Fitting a nanobody to a barstar family protein

The surface this nanobody covers is part helix and part beta strand, a mix of small hydrophobic side chains, an aromatic ring and several polar and charged groups. It belongs to a barstar family protein from an unclassified Crossiella. All the structures and binding outcomes described here are computed, and none comes from an experiment.

Target sequence: MTAVEHVVDGSELRTKRAVLQAFARALSFPDYFGANLDALYDCLTDLSWLPDGAHRLHWTHAEVLRRSDPAAFAGISEVLADAVAANPRLTVQVSA

Starting nanobody: EVQLVESGGGLVQAGGSLRLSCVASGIEVDLSQFAWYRQPPGNERDWVATITVDGTNYADSVKGRFTVSRDNAKNTLYLQMNSLEPEDTATYYCWDAFQQIWGQGTLVTVSS

Computed backbone of the complex, before any changes:
């Protein structure tokens, strides 16, 4: 129940790359992160560099990306769901 | 915090119809991925349908009879169930894929 929360403010994030880079900063992804969906999945299913225990990614104002790049929003959303299913340490909250 | 509350269950005769609702709070229904599951008495929870930002998928056993939808203004998910059969008797749950949160469930009983 003691999940560490990592917040990404999506209010200025209008592209796939911008959101992926914000996720990388919030979750301290390794320097080799290439800002693509495969790399996102790999990092989200790993998280070994973060403190032991559960982690929650909270992406606020996510409708900004959905409006500006709906295909990117759908792709990221699919990876998020897949990663949560594969990694019991990870949960996600997406909000407006 | 995120909450999911199902309603609309009840007793219905075979061949009848029923619409279930899942009211979400703390999350926007158009920004997440949801599923309906059902648990027949004495059995495991079975997947029924999924609704994502891009579309819907259905279990073979309910295709053509059940339809999922959402009303963004009411922040509510629906499961329209038609041509109900006694085998559809179950407690129905909605589920949020991102936080893996279940609602409390609503009982549907289909009599022959």
């Amino acid at each position: 129940m003691t999940a560490v929360e990592h917040v990404v403010d999506g209010s200025e994030l209008r592209t796939k790359r911008a959101v992926l880079q914000a996720f990388a900063r919030a979750l301290s992804f390794p320097d080799y992160f290439g800002a693509n969906l495969d790399a996102l999945y790999d990092c989200l299913t790993d998280l070994s560099w973060l403190p032991d225990g559960a982690h929650r990614l909270h992406w606020t104002h996510a409708e900004v990306l959905r409006r500006s790049d709906p295909a990117a929003f759908a792709g990221i959303s699919e990876v998020l769901a897949d990663a949560v299913a594969a990694n019991p340490r990870l949960t996600v909250q997406v909000s407006a | 915090e995120v909450q999911l509350v199902e309603s609309g269950g009840g007793l219905v005769q075979a061949g009848g119809s029923l619409r279930l609702s899942c009211v979400a709070s703390g999350i926007e229904v158009d920004l997440s991925q949801f599923a309906w599951y059902r648990q027949p008495p004495g059995n495991e929870r079975d997947w029924v349908a999924t609704i994502t930002v891009d579309g819907t998928n259905y279990a073979d056993s309910v295709k053509g009879r059940f339809t999922v939808s959402r009303d963004n203004a009411k922040n509510t998910l629906y499961l329209q169930m038609n041509s109900l059969e006694p085998e559809d008797t179950a407690t129905y749950y909605c589920w949020d894929a991102f936080q893996q949160i279940w609602g409390q469930g609503t009982l549907v009983t289909v009599s022959s």

Residues are numbered sequentially along each chain, without an antibody numbering scheme, and the nanobody's binding loops are called CDR1, CDR2 and CDR3. Each step makes one substitution in the running best and is judged against it. At first that is the starting design, which cannot be placed on the target with confidence.

The first step, Gln100Arg in CDR3, is predicted to weaken binding. A neutral amide becomes a longer, positively charged side chain, but neither version has a reliable position on the target, so contacts cannot explain the result. The starting design stays.

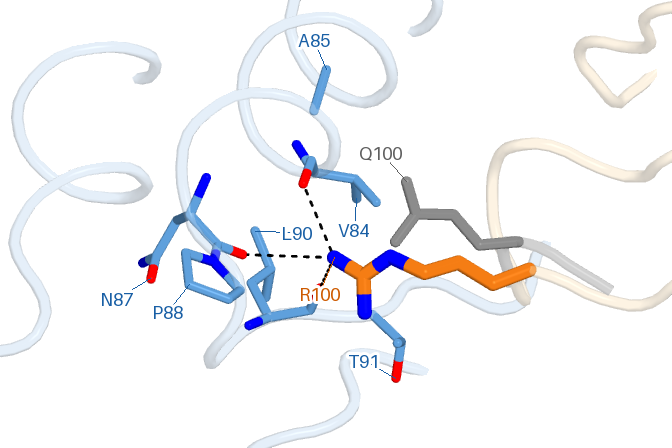
Gln100Arg near target residues including Val84, Asn87, Leu90 and Thr91, with the old side chain in gray, the new one in orange and the target's residues in blue. In every panel, a dashed line is a polar contact in that particular model; some don't hold up in repeat predictions, and the text doesn't count them.

Val53Pro, in CDR2, is inferior by the score and is set aside. Proline restricts the backbone and removes an amide hydrogen, which might disturb the loop, though without a trustworthy complex that is a guess.

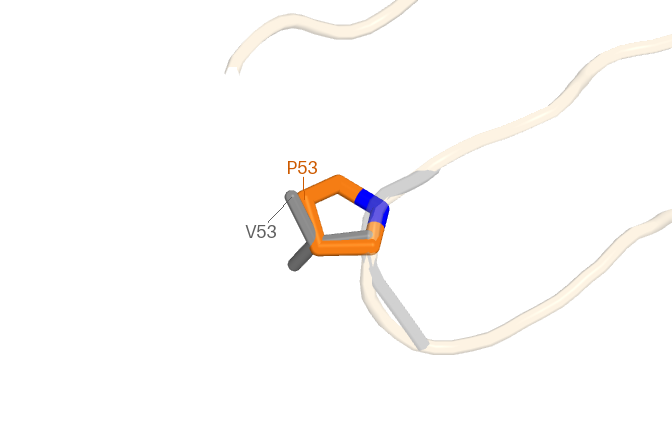
Val53Pro, with the old binder laid onto the new pose and no target residue close enough to draw.

Back in CDR3, Gln100His is predicted to bind worse, so glutamine stays. The polar histidine ring leaves the nanobody's placement uncertain, and there is no interface to interpret.

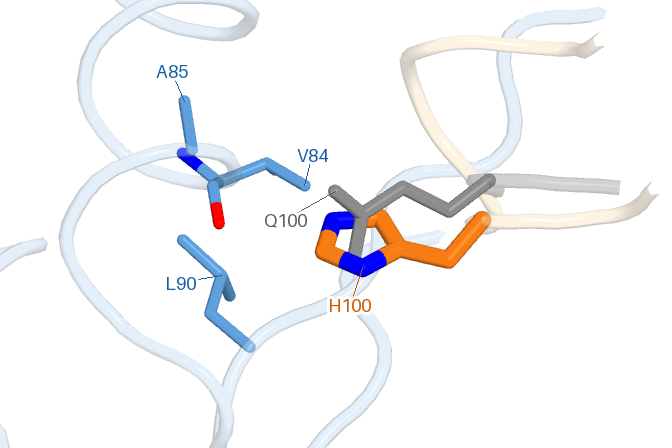
Gln100His beside the target's Val84, Ala85 and Leu90.

Leu31Pro, in CDR1, is predicted to be harmful and is dropped. It trades a flexible hydrophobic side chain for a small ring tied to the backbone, and again no dependable binding mode emerges to show why that matters.

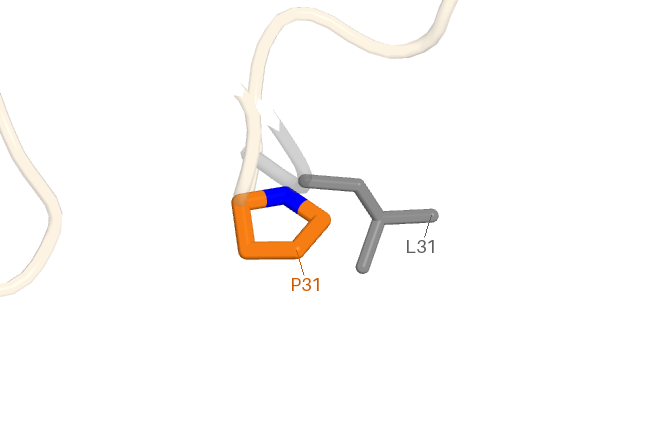
Leu31Pro, with the old binder overlaid on the new pose and no target residue within drawing range.

At the same position, Leu31Phe is predicted to strengthen binding greatly. The nanobody now has a well-defined place on the target. Its Phe31 rests against the target's helical residues Ala62, Glu63, Arg66 and Phe73, and against Val94, Ser95 and Ala96 at the end of the target chain. A broad, flat ring probably fills this space between helix and strand in a way that leucine and proline cannot. This design becomes the running best.

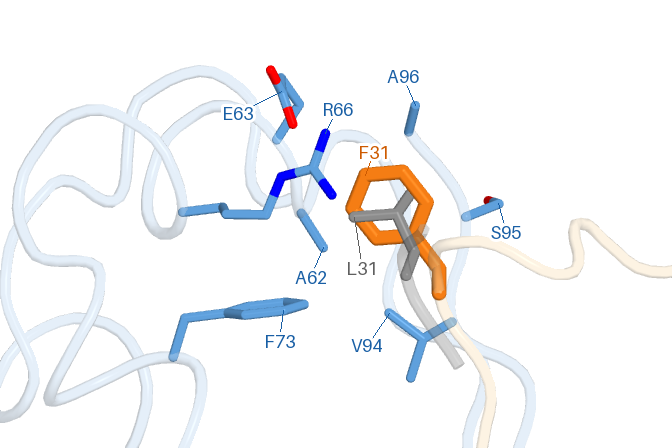
Leu31Phe among the target's Ala62, Glu63, Arg66, Phe73, Val94, Ser95 and Ala96.

Ile27Asp, also in CDR1, is far inferior by the score. The isoleucine only grazes the target's Gln93, yet with aspartate the whole complex becomes uncertain. So light a contact does not explain so large a loss. Perhaps the hydrophobic side chain supports the shape of its own loop, a job poorly suited to a charge. Isoleucine is retained.

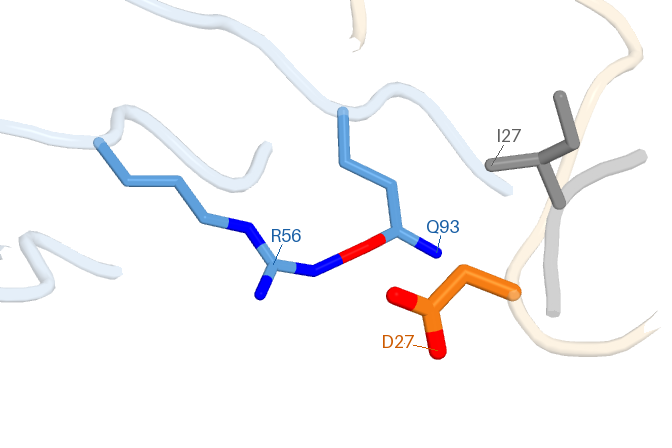
Ile27Asp near the target's Arg56 and Gln93, with the variant laid onto the earlier design's pose.

In CDR3, Phe98Ile is predicted to diminish binding sharply. The phenylalanine lies against Ser77, Leu80 and Ala81 on a target helix and Val92 and Val94 on a target strand, and its backbone hydrogen bonds to that of Val92. With isoleucine, the nanobody can no longer be placed reliably. The shorter, branched side chain may be unable to span helix and strand, and the substitution is rejected.

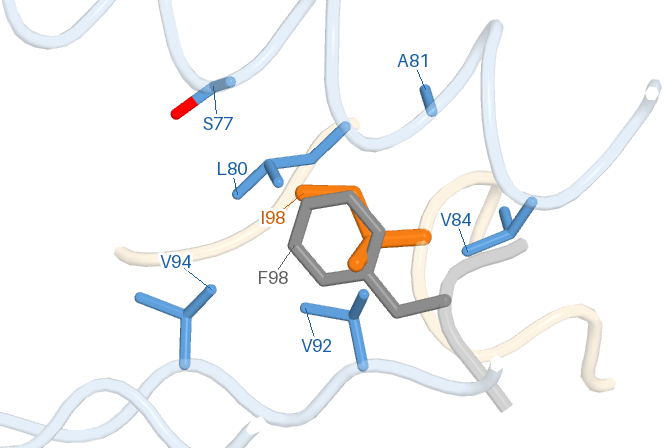
Phe98Ile with the target's Ser77, Leu80, Ala81, Val84, Val92 and Val94.

Next door, Ala97Val is predicted to boost binding. Alanine just brushes the target's Val84, whereas valine settles against Ala81 on the same helix. Its two extra methyl groups plausibly close a gap over that small hydrophobic residue. Val97 joins Phe31 in the running best.

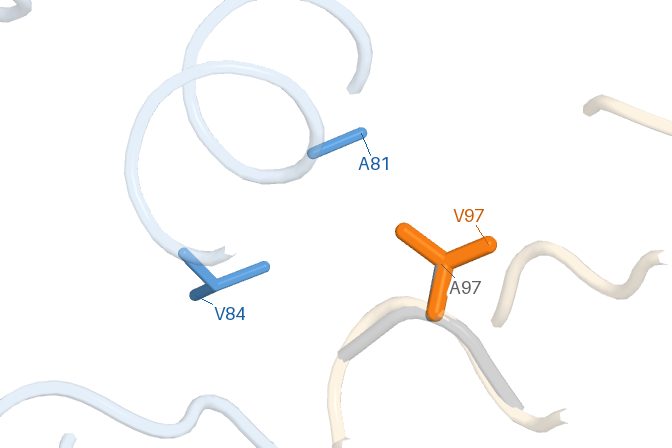
Ala97Val beside the target's Ala81 and Val84.

Gly55Lys, in CDR2, is superior by the score. Glycine has no consistent contact with the target, while lysine makes glancing contact with the target's Glu78. The binder's Val53 also gains packing against the target's Ser77. Attraction between opposite charges may help, as may a loop made less flexible by losing glycine, but no salt bridge is seen. Lys55 is carried forward with Phe31 and Val97.

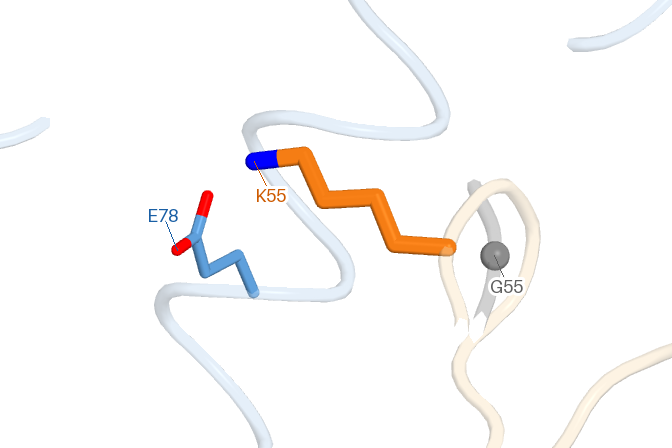
Gly55Lys and the target's Glu78.

Gln100Lys leaves predicted binding about the same. This CDR3 glutamine leans on the target's Val84. Lysine keeps that contact, reaches the target's Thr91, and hydrogen bonds to the target backbone at Val84, Asn87 and Leu90. Elsewhere, binder Gln99 gains contact with target Gln93, while binder Glu28 loses contact with target Ser95. The new bonds may only repay the cost of taking a charged group out of water. The running best is unchanged.

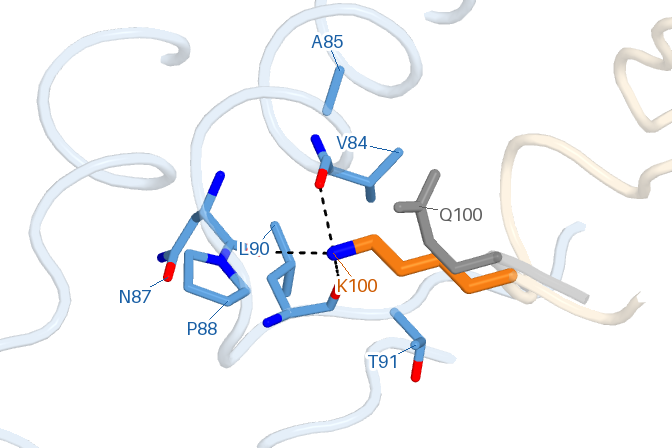
Gln100Lys with target residues including Val84, Asn87, Leu90 and Thr91.

In CDR1, Glu28Gln is predicted to be harmless, with no clear gain. Glutamate sits against the target's Ser95 and hydrogen bonds to the backbone of its Ala96. Glutamine loses the packing but keeps the bond, suggesting that a polar tip matters more here than a negative charge. Glutamate stays.

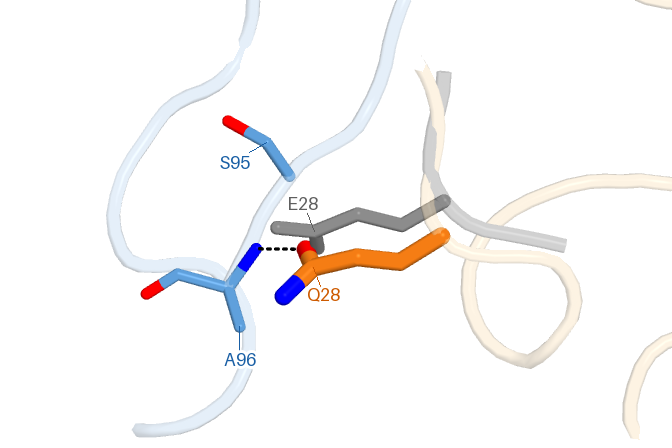
Glu28Gln next to the target's Ser95 and Ala96.

With Val53Ile, the nanobody is predicted to bind worse. This CDR2 valine touches Phe73, Ala74 and Ser77 on the target helix, and isoleucine keeps the first and last but loses Ala74. Although just one carbon larger, it appears to sit less snugly against the helix, and it is not adopted.

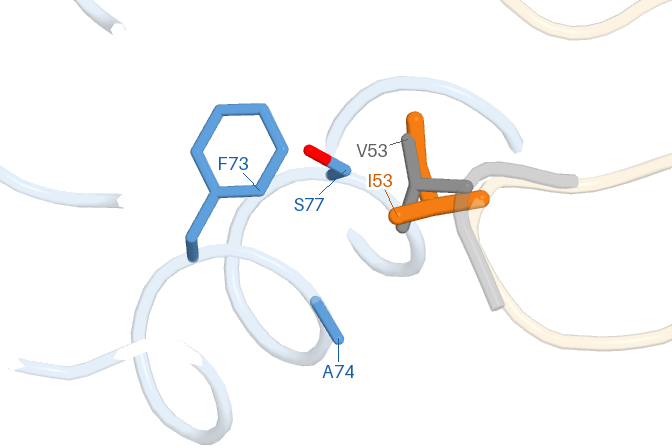
Val53Ile against the target's Phe73, Ala74 and Ser77.

The same exchange in CDR3, Val97Ile, comes out about level by the score. Both side chains rest on the target's Ala81, although with isoleucine the binder's Val53 loses contact with the target's Ser77. Valine seems already large enough to reach the helix, and it remains in the running best.

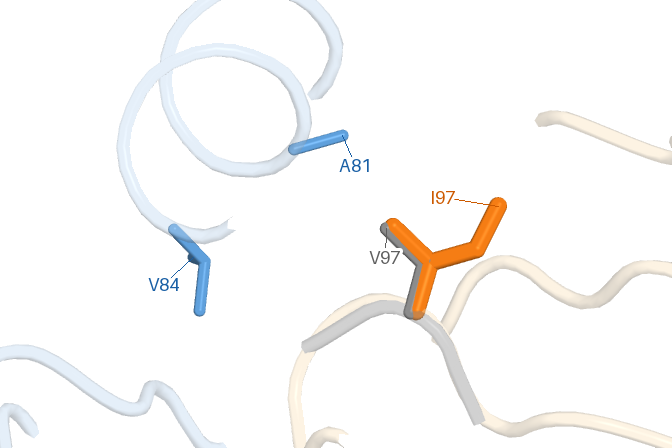
Val97Ile alongside the target's Ala81 and Val84.

Phe31Tyr is predicted neither to strengthen nor to weaken binding appreciably. Tyrosine meets the same target residues as phenylalanine, and the backbone of the binder's Asp30 gains a hydrogen bond to the target's Arg66. This supports the idea that the aromatic ring does the work at this CDR1 position, with the hydroxyl simply tolerated. Phenylalanine is kept.

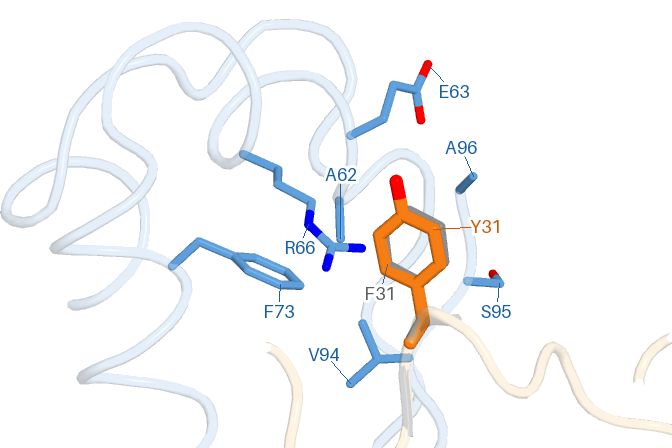
Phe31Tyr surrounded by the target's Ala62, Glu63, Arg66, Phe73, Val94, Ser95 and Ala96.

Gln99Tyr, in CDR3, makes little difference to the score. Glutamine hydrogen bonds to the target's Arg56 and to the backbone of its Val92. Tyrosine also bonds to Arg56, lies against that residue and the target's Gln93, and pairs with Val92 backbone to backbone. The two residues seem to hold the same partners about equally well, and the running best keeps glutamine.

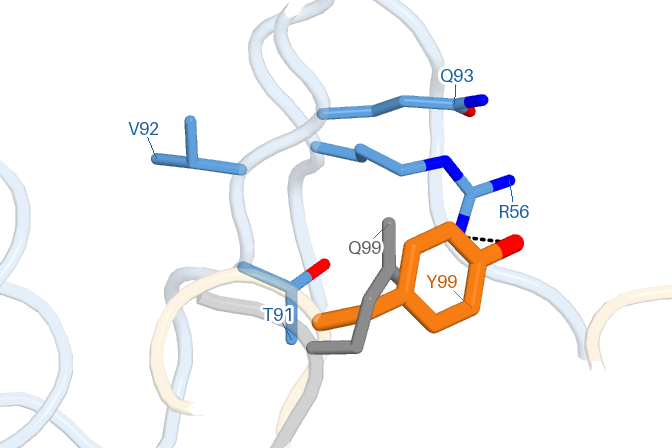
Gln99Tyr with the target's Arg56, Thr91, Val92 and Gln93.

Val53Asp is predicted to be very harmful. Of the valine's target partners, Phe73, Ala74 and Ser77, aspartate retains only Phe73. A new hydrogen bond from the backbone of binder Asp30 to target Arg66 does not make up the difference. The likely trouble is lost packing together with a charge placed against a largely nonpolar patch. Valine stays in CDR2.

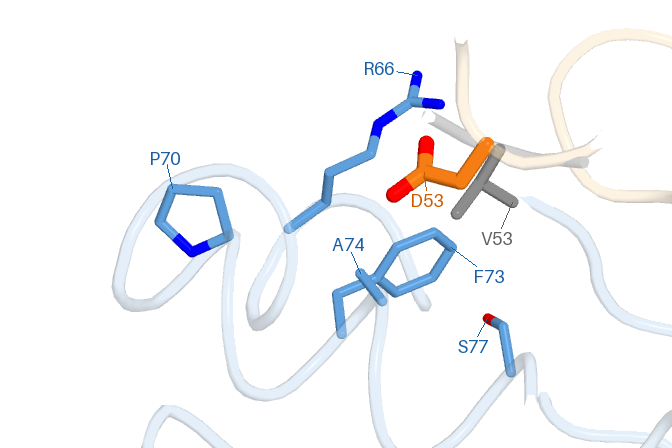
Val53Asp near the target's Arg66, Pro70, Phe73, Ala74 and Ser77.

Phe98Ile comes up again, now with Val97 and Lys55 present, and is predicted to weaken binding. This time the complex stays well defined. Isoleucine touches the target's Ala81 and Val92 but gives up Ser77, Leu80, Val94 and the backbone bond to Val92. CDR1 is affected too: binder Gly26 and Ile27 lose their contacts with target Gln93, and binder Glu28 loses target Ser95. The ring apparently helps seat both loops along the strand, and it is retained.

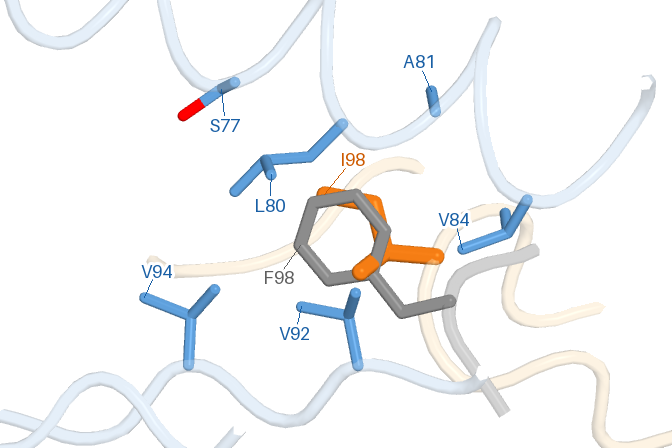
Phe98Ile among the target's Ser77, Leu80, Ala81, Val84, Val92 and Val94.

Glu28Met is inferior by the score and is not kept. Methionine only skims the target's Ala96, without glutamate's hydrogen bond there or its packing on Ser95. Binder Gly26 and Ile27 let go of target Gln93, and binder Phe31 loses target Ser95, although binder Gln99 gains contact with Gln93. Since glutamine is tolerated here, a side-chain hydrogen bond probably helps hold CDR1 against the end of the target chain.

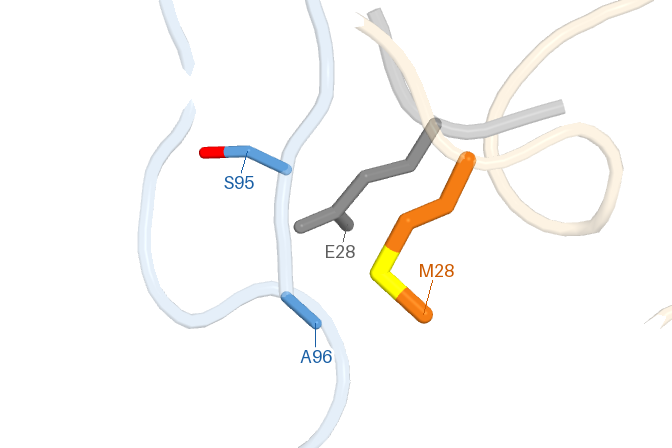
Glu28Met beside the target's Ser95 and Ala96.

Phe98Ser is predicted to bind far worse, and it is discarded. A small polar side chain replaces the CDR3 ring that bridges the target's helix and strand, and the nanobody no longer has a reliable placement. As with isoleucine, the loss of that broad hydrophobic surface is the likely cause.

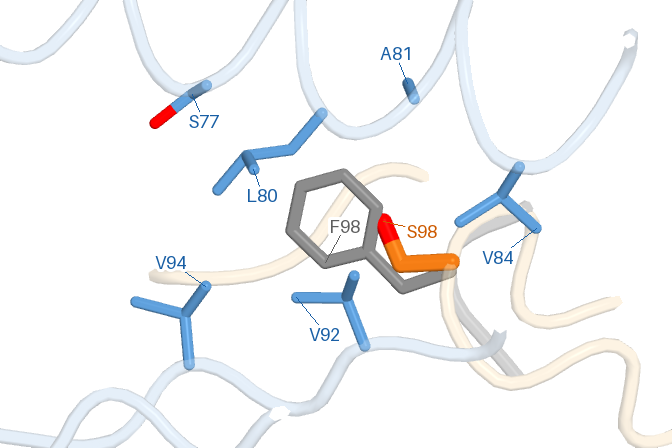
Phe98Ser with the target's Ser77, Leu80, Ala81, Val84, Val92 and Val94.

The best design overall carries Leu31Phe, Gly55Lys and Ala97Val. It is predicted to bind far better than the starting nanobody, and its interface is modelled with confidence.

Final nanobody: EVQLVESGGGLVQAGGSLRLSCVASGIEVDFSQFAWYRQPPGNERDWVATITVDKTNYADSVKGRFTVSRDNAKNTLYLQMNSLEPEDTATYYCWDVFQQIWGQGTLVTVSS

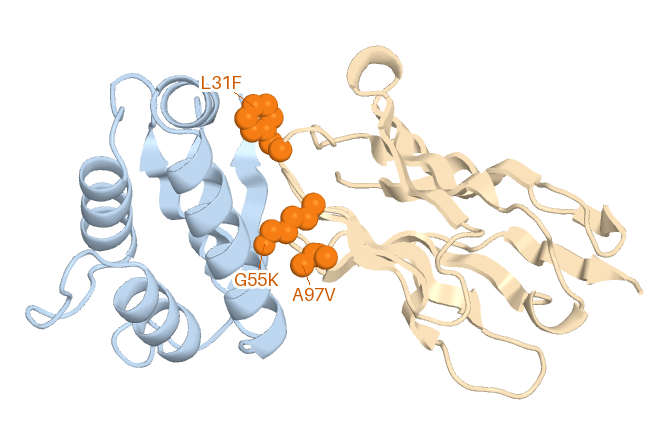
The whole final complex, with the target in pale blue, the binder in pale orange and the side chains that differ from the start as orange spheres.

Against this target, the predictions favor two aromatic anchors on the binder, each touching both helix and strand. Position 31 takes phenylalanine or tyrosine, near the target's Arg66, Phe73 and Val94. Position 98 favors phenylalanine, against the target's Leu80, Ala81, Val92 and Val94. Compact hydrophobic side chains cover the helix beside them, with valine preferred at binder position 53 and valine or isoleucine at 97. Lysine is favored over glycine at 55, near the target's Glu78.

Polar contacts complete the modelled interface. Binder position 28 suits glutamate or glutamine, which bond to the backbone of target Ala96, and position 99 suits glutamine or tyrosine, which bond to target Arg56. The binder's Asp30 forms a salt bridge with target Arg66, and its Gln33 bonds to the backbone of target Ser77, though no substitution tests either.

The predictions argue against replacing the binder's ring at 98 with isoleucine or serine, putting aspartate at 27 or 53, enlarging 53 to isoleucine, or using methionine at 28. Extra contacts from tyrosine at 99 or lysine at 100 bring no clear gain, so what they favor first is well-fitted hydrophobic packing where the target's helices meet its strand.